A nanobody against a MerR-type protein of Streptococcus anginosus

The target, an HTH merR-type domain-containing protein: MTEWKTLKEVAEELGISKDLVKYHRKNLDIFQIERENGVYRVSPSGVEEIRSHLRKESYDATFEEKVMRRLHMIENQQEVIYSLLLKVLNERK

The starting nanobody, which is the binder: EVQLVESGGGLVQAGGSLRLSCVASGIGAILISMAWYRQPPGNERDWVATISGRRETYADSVKGRFTVSRDNAKNTLYLQMNSLEPEDTATYYCWDELNKIWGQGTLVTVSS

Residues are numbered sequentially along each chain, without an antibody scheme. All structures here are computed, and each change in binding reflects how a prediction model rates that variant's interface.

The site is largely helical. The binder's CDR1 and CDR3 meet a patch formed by the target's Phe31, Val80, Ser83, Leu84 and Lys87. CDR2 faces a more polar region that includes the target's Asp29, Gln32, Glu49, Asn76 and Glu79, while the framework covers its Pro44, Ser45 and Glu48. Every edit is made in the binder, on the running best, which is initially the starting design.

Round 1 changes Gly53 to Arg and Arg55 to Gln in CDR2, and predicted affinity is lower. Gly53 only grazes the target's Asn76, Glu79 and Val80, whereas Arg55 forms salt bridges with its Asp29 and Glu49 and hydrogen bonds with Gln32 and Asn76. The variant has no reliable pose, so added bulk and lost charge both remain possible causes.

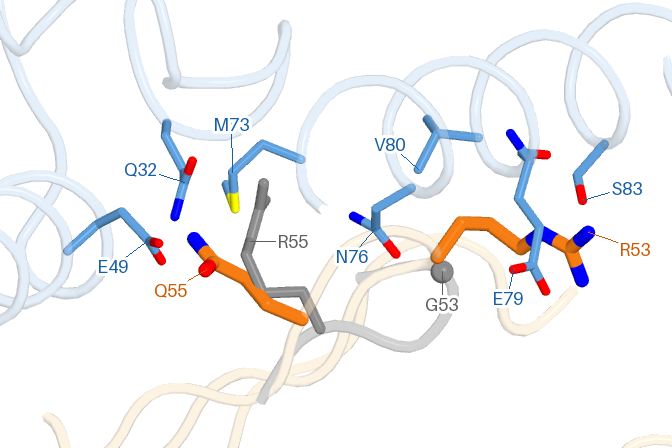
Gly53 to Arg and Arg55 to Gln laid onto the earlier pose, with old side chains gray, new ones orange and target residues, including Glu49, Asn76 and Glu79, blue. Throughout, dashed lines are the polar contacts of just the one model drawn; the text counts only contacts that most of the models share.

In round 2, Ile32 to Leu with Gly53 to Trp is predicted to be damaging. Ile32, in CDR1, nestles among the target's Phe31, Val80, Ser83 and Leu84. Leucine keeps the hydrocarbon character with different branching, while tryptophan demands far more room than glycine. No convincing complex emerges to separate their effects.

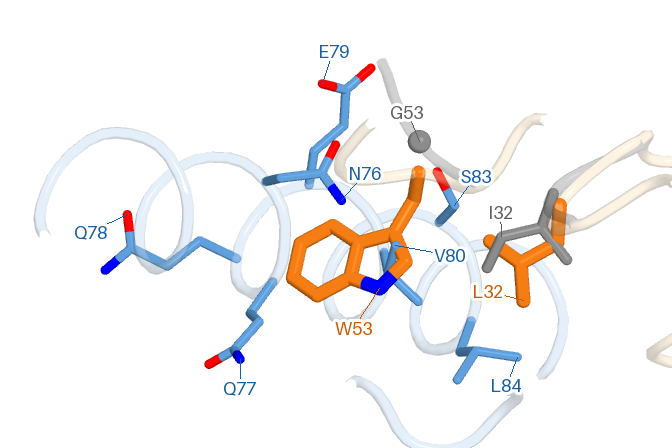
Ile32 to Leu and Gly53 to Trp laid onto the earlier pose, beside target Asn76, Val80 and Leu84.

Round 3 pairs Ser52 to Lys with Thr57 to Ser, and predicted affinity falls. In CDR2, Ser52 hydrogen bonds to the target's Asp29, and Thr57 rests against its Glu49. Lysine complements aspartate in charge but may be too long to replace a short hydroxyl contact. The variant's placement is uncertain.

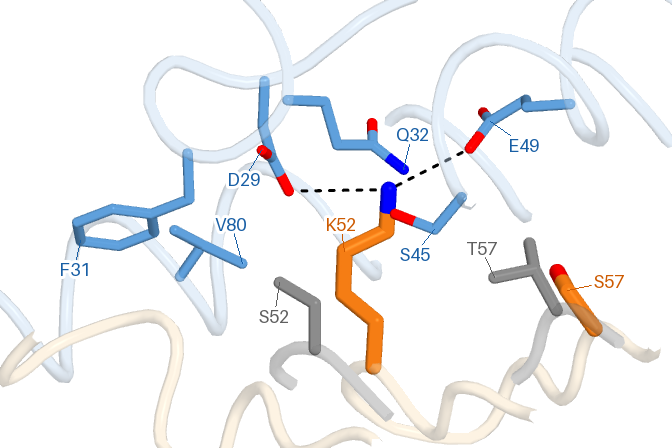
Ser52 to Lys and Thr57 to Ser near target Asp29 and Glu49.

Glu97 to Ile, in round 4, is predicted to be damaging. This CDR3 glutamate lies against the target's Phe31, a seemingly natural partner for a hydrophobic residue, yet isoleucine yields no dependable pose. The contacts leave the loss unexplained.

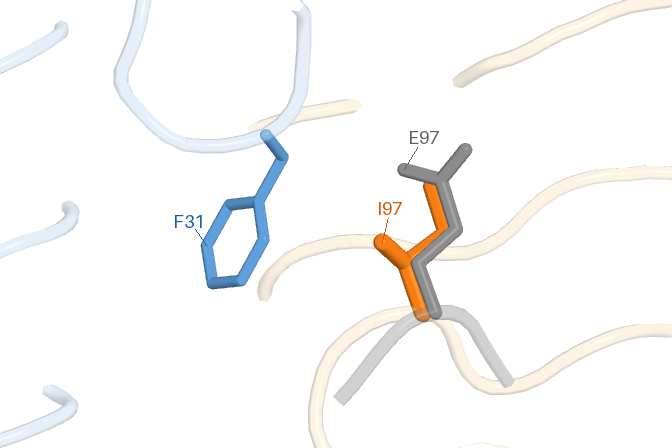
Glu97 to Ile beside target Phe31.

Round 5 makes Gly53 to Arg alone, and predicted affinity is lower. Although the target's Glu79 is close enough to offer an opposite charge, the model cannot place the binder with confidence. The position may lack room for a side chain, or need glycine's backbone flexibility.

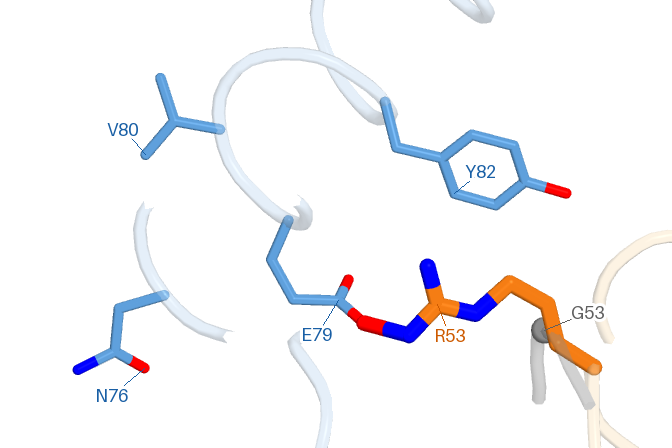
Gly53 to Arg near target Asn76, Glu79 and Val80.

For round 6, Ser52 to Gln and Arg55 to Ser together lower predicted affinity. Both original residues engage the target's Asp29, so this anchor is disturbed twice, by a longer side chain at 52 and a much shorter one at 55. No clear pose shows which matters more.

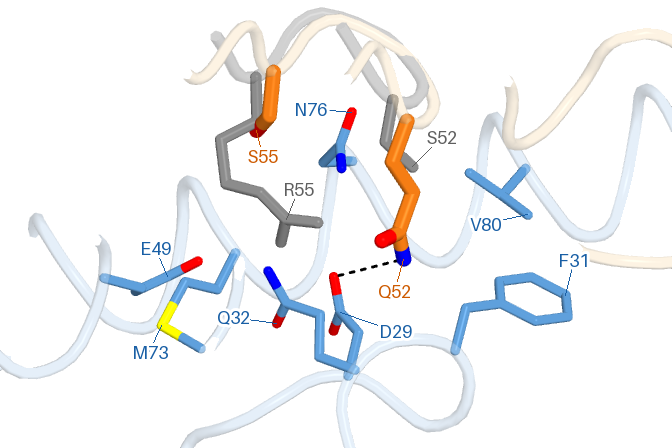
Ser52 to Gln and Arg55 to Ser near target Asp29, Gln32 and Glu49.

Round 7 combines Ile32 to Lys with Arg55 to Lys and is predicted to be damaging. Position 55 keeps its positive charge, but position 32 now brings a charge to the target's Phe31, Val80 and Leu84. Burying it would be costly, though the unsettled pose leaves that an inference.

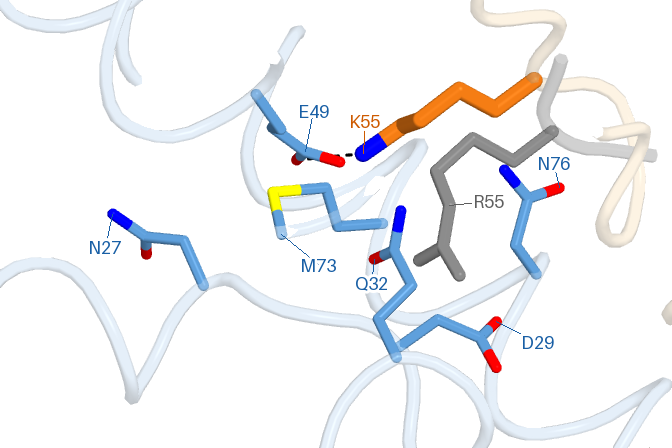
Arg55 to Lys near target Asp29, Gln32 and Glu49.

With Ile32 to Arg and Thr57 to Asn in round 8, predicted affinity drops. A cation again replaces the isoleucine facing the target's nonpolar patch, and the residue beside its Glu49 loses a methyl group. Neither can be singled out, and the binding geometry is unresolved.

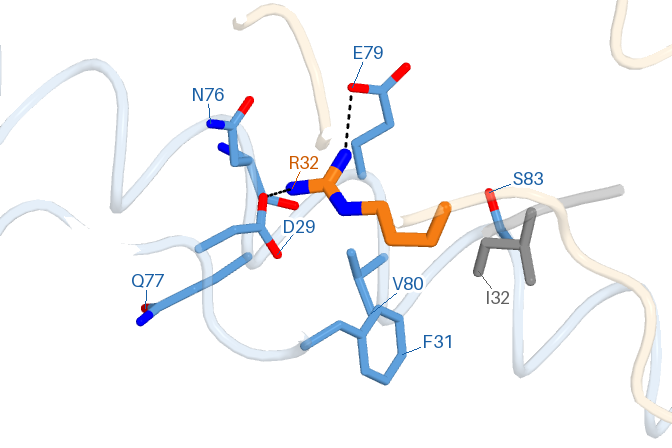
Ile32 to Arg near target Phe31, Val80 and Ser83.

Round 9 tests Ile32 to Tyr alone, which is predicted to be damaging. The ring finds no trustworthy arrangement against the target's Phe31 and Val80. Taken with the other replacements here, this suggests a preference for isoleucine's compact shape as well as its hydrophobicity.

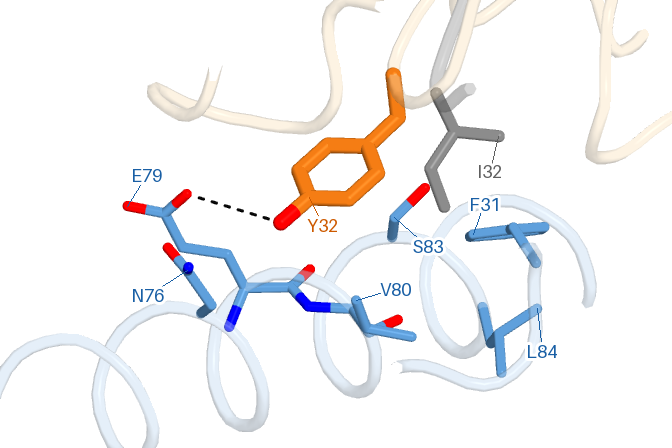
Ile32 to Tyr among target Phe31, Val80, Ser83 and Leu84.

Round 10 joins Arg55 to Lys with Thr57 to Val, and predicted affinity is higher. Lys55 keeps the salt bridges to the target's Asp29 and Glu49 and the hydrogen bonds to Gln32 and Asn76, but leaves Met73. Val57, with a methyl in place of a hydroxyl, shifts from the target's Glu49 to Ser45 and Glu48. The binder's Asn99 loses a hydrogen bond to target Lys87. The credit cannot be divided, and both edits enter the running best. Since lysine is acceptable at 55, the loss in round 7 probably came from position 32.

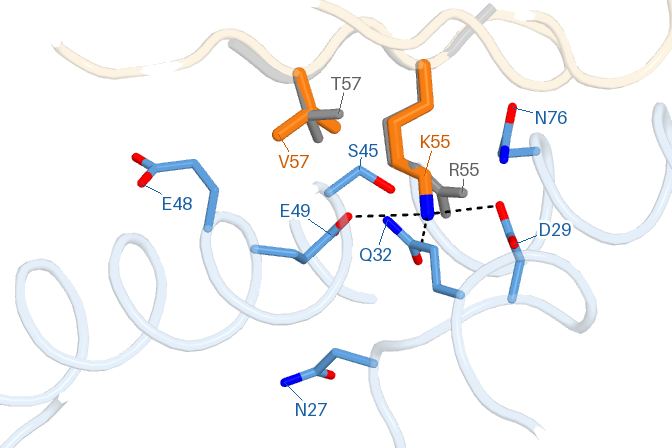
Arg55 to Lys and Thr57 to Val near target Asp29, Ser45, Glu48 and Glu49.

In round 11, Gly28 to Glu and Ser33 to Gln make predicted affinity far lower. In CDR1, Gly28 just brushes the target's Lys87 and Ser33 touches its Phe31. Glutamate could in principle pair with the lysine, but no credible pose results. Either enlargement might crowd the loop.

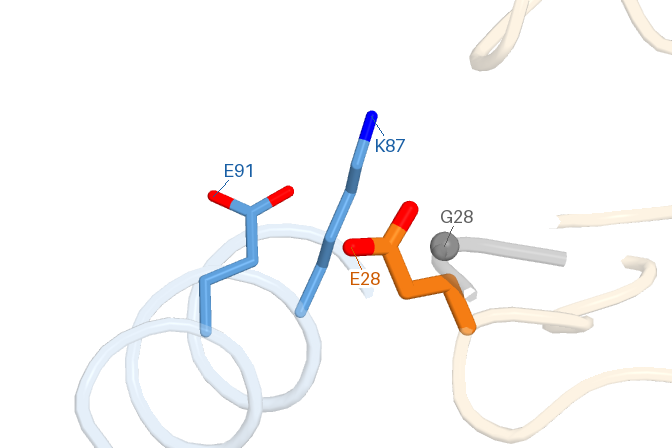
Gly28 to Glu near target Lys87 and Glu91.

Ser33 to Phe with Ser52 to Ala, in round 12, is predicted to be damaging. Alanine lacks the hydroxyl to bond with the target's Asp29, and phenylalanine needs much more space beside its Phe31. The model gives no firm pose and thus no evidence of ring stacking.

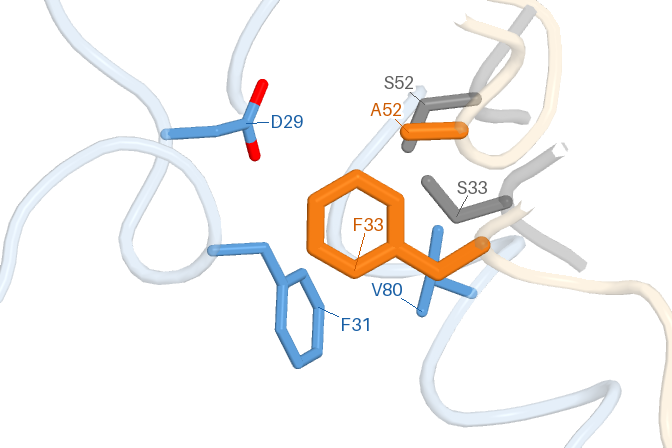
Ser33 to Phe and Ser52 to Ala near target Asp29, Phe31 and Val80.

Round 13 changes Thr50 to Met, which is predicted to be tolerated, leaving affinity about level. The longer CDR2 side chain keeps the target's Ser45 and reaches its Gln32, while the binder's Val57 adds contact with target Glu49. The extra contact brings no evident gain, and the running best keeps threonine.

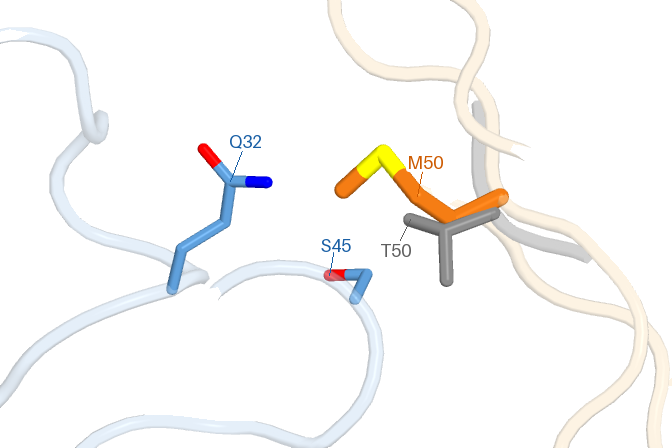
Thr50 to Met beside target Gln32 and Ser45.

Round 14 changes Lys55 to His, and predicted affinity is far higher. The salt bridges to the target's Asp29 and Glu49 go, as does the hydrogen bond to Gln32. Histidine instead hydrogen bonds to the target's Glu49 and His72, lies against His72, Met73 and Asn76, and keeps the backbone hydrogen bond with Asn76. A compact ring that both packs and hydrogen bonds apparently suits this spot better than a flexible cation. His55 joins the running best.

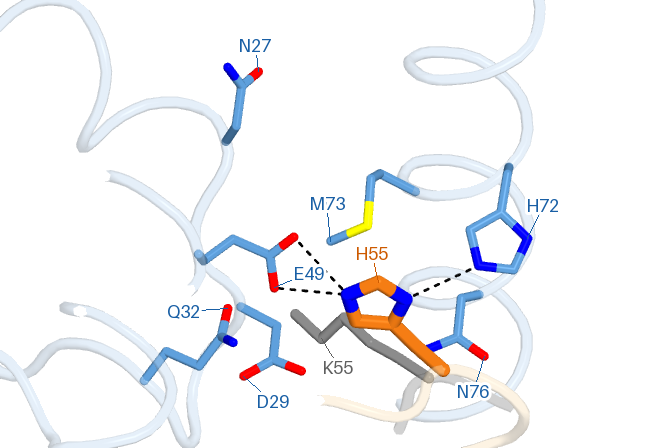
Lys55 to His among target Asp29, Glu49, His72, Met73 and Asn76.

Gly53 to Ser, in round 15, is predicted to be severely damaging. Serine gains hydrogen bonds to the target's Asp29 and Gln77 and contacts Val80, but the pose shifts. Despite new CDR1 contacts with target Leu84, the binder's Ile32, Ser33 and Trp47 lose the target's Ser83, Phe31 and Pro44, respectively. Even a small side chain here seems incompatible with the previous fit.

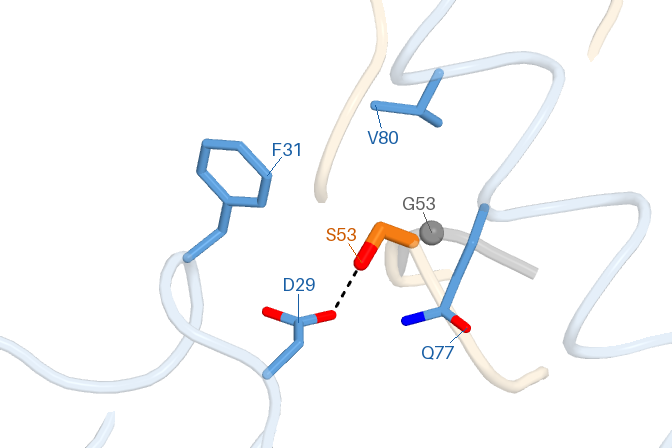
Gly53 to Ser near target Asp29, Gln77 and Val80, with the old binder laid onto the new pose.

Round 16 brings Thr50 to Ile and Glu97 to Leu, and predicted affinity falls sharply. Hydrocarbon replaces polar groups beside the target's Ser45 and Phe31, and the complex becomes poorly defined. The earlier single edits make position 97 the likelier cause, although branched isoleucine need not behave like methionine at 50.

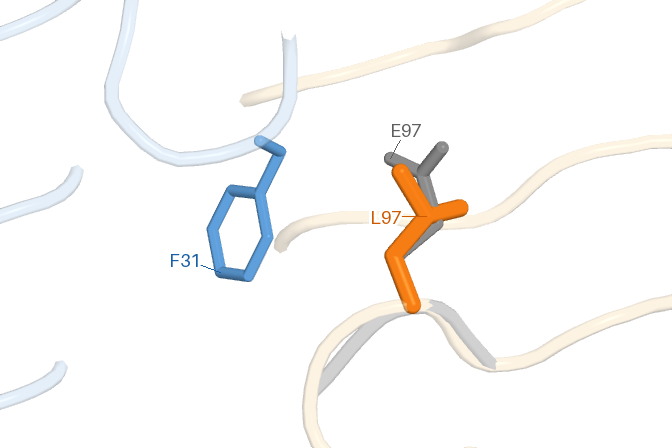
Glu97 to Leu laid onto the earlier pose, beside target Phe31.

In round 17, Ser33 to Gly with Glu56 to Ile is predicted to be advantageous. Glycine retains only a faint touch on the target's Phe31, and position 56, in CDR2, has no persistent target contact before or after. The contacts do not explain the gain; less crowding, or less negative charge near an acidic surface, might contribute. Both edits pass into the running best.

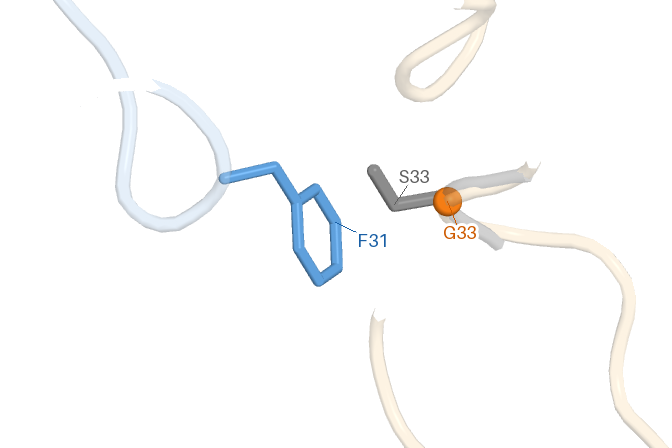
Ser33 to Gly beside target Phe31.

Round 18 combines Ser52 to Gly and Glu97 to Tyr, and predicted affinity is much lower. Glycine removes the hydroxyl that meets the target's Asp29, while tyrosine puts a bulky ring beside its Phe31. Either could be responsible, and no secure pose is found.

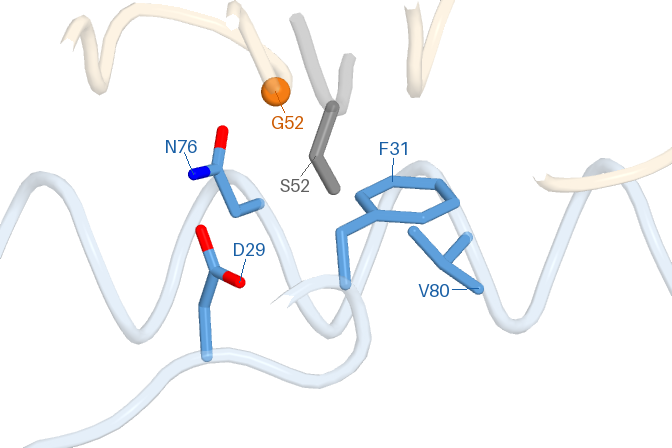
Ser52 to Gly near target Asp29, Phe31, Asn76 and Val80.

The best design overall is that of round 17, carrying Gly33, His55, Ile56 and Val57. Its predicted affinity is far higher than that of the start, and its interface is modelled with moderate confidence.

Its sequence: EVQLVESGGGLVQAGGSLRLSCVASGIGAILIGMAWYRQPPGNERDWVATISGRHIVYADSVKGRFTVSRDNAKNTLYLQMNSLEPEDTATYYCWDELNKIWGQGTLVTVSS

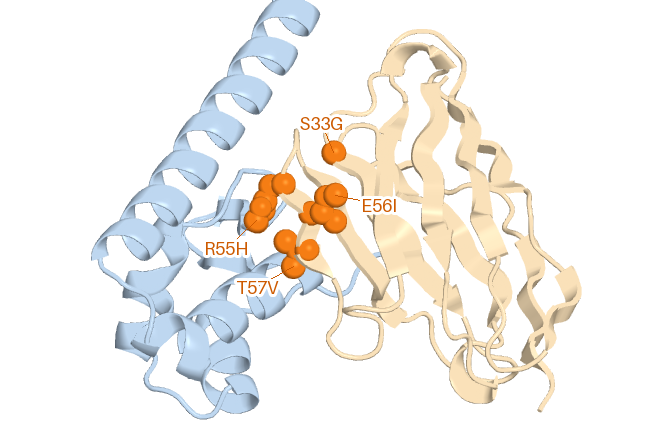
The whole final complex, with the target pale blue, the binder pale orange and side chains that differ from the start as orange spheres.

The predictions favor a binder that meets this target's polar region with a closely fitted CDR2. Position 55 does best with histidine, against the target's Glu49, His72 and Met73, and position 53 with glycine. Serine at 52 supplies a short hydrogen bond to target Asp29, though its replacements were tested only in pairs. Valine at 57, isoleucine at 56 and glycine at 33 are likewise favored only as members of pairs, while position 50 accepts threonine or methionine. The target's Phe31 and Val80 are best served by the binder's Ile32, with Glu97 kept alongside.

The remaining modelled support is untested by edits: binder Arg54 pairs with target Glu79, binder Trp47 covers target Pro44, Ser45 and Glu48, and binder Leu98 meets target Leu84 and Lys87. The predictions argue against any side chain at 53, charged or aromatic residues at 32, hydrophobic replacements at 97 and, less certainly, bulk at 33 or any change at 52.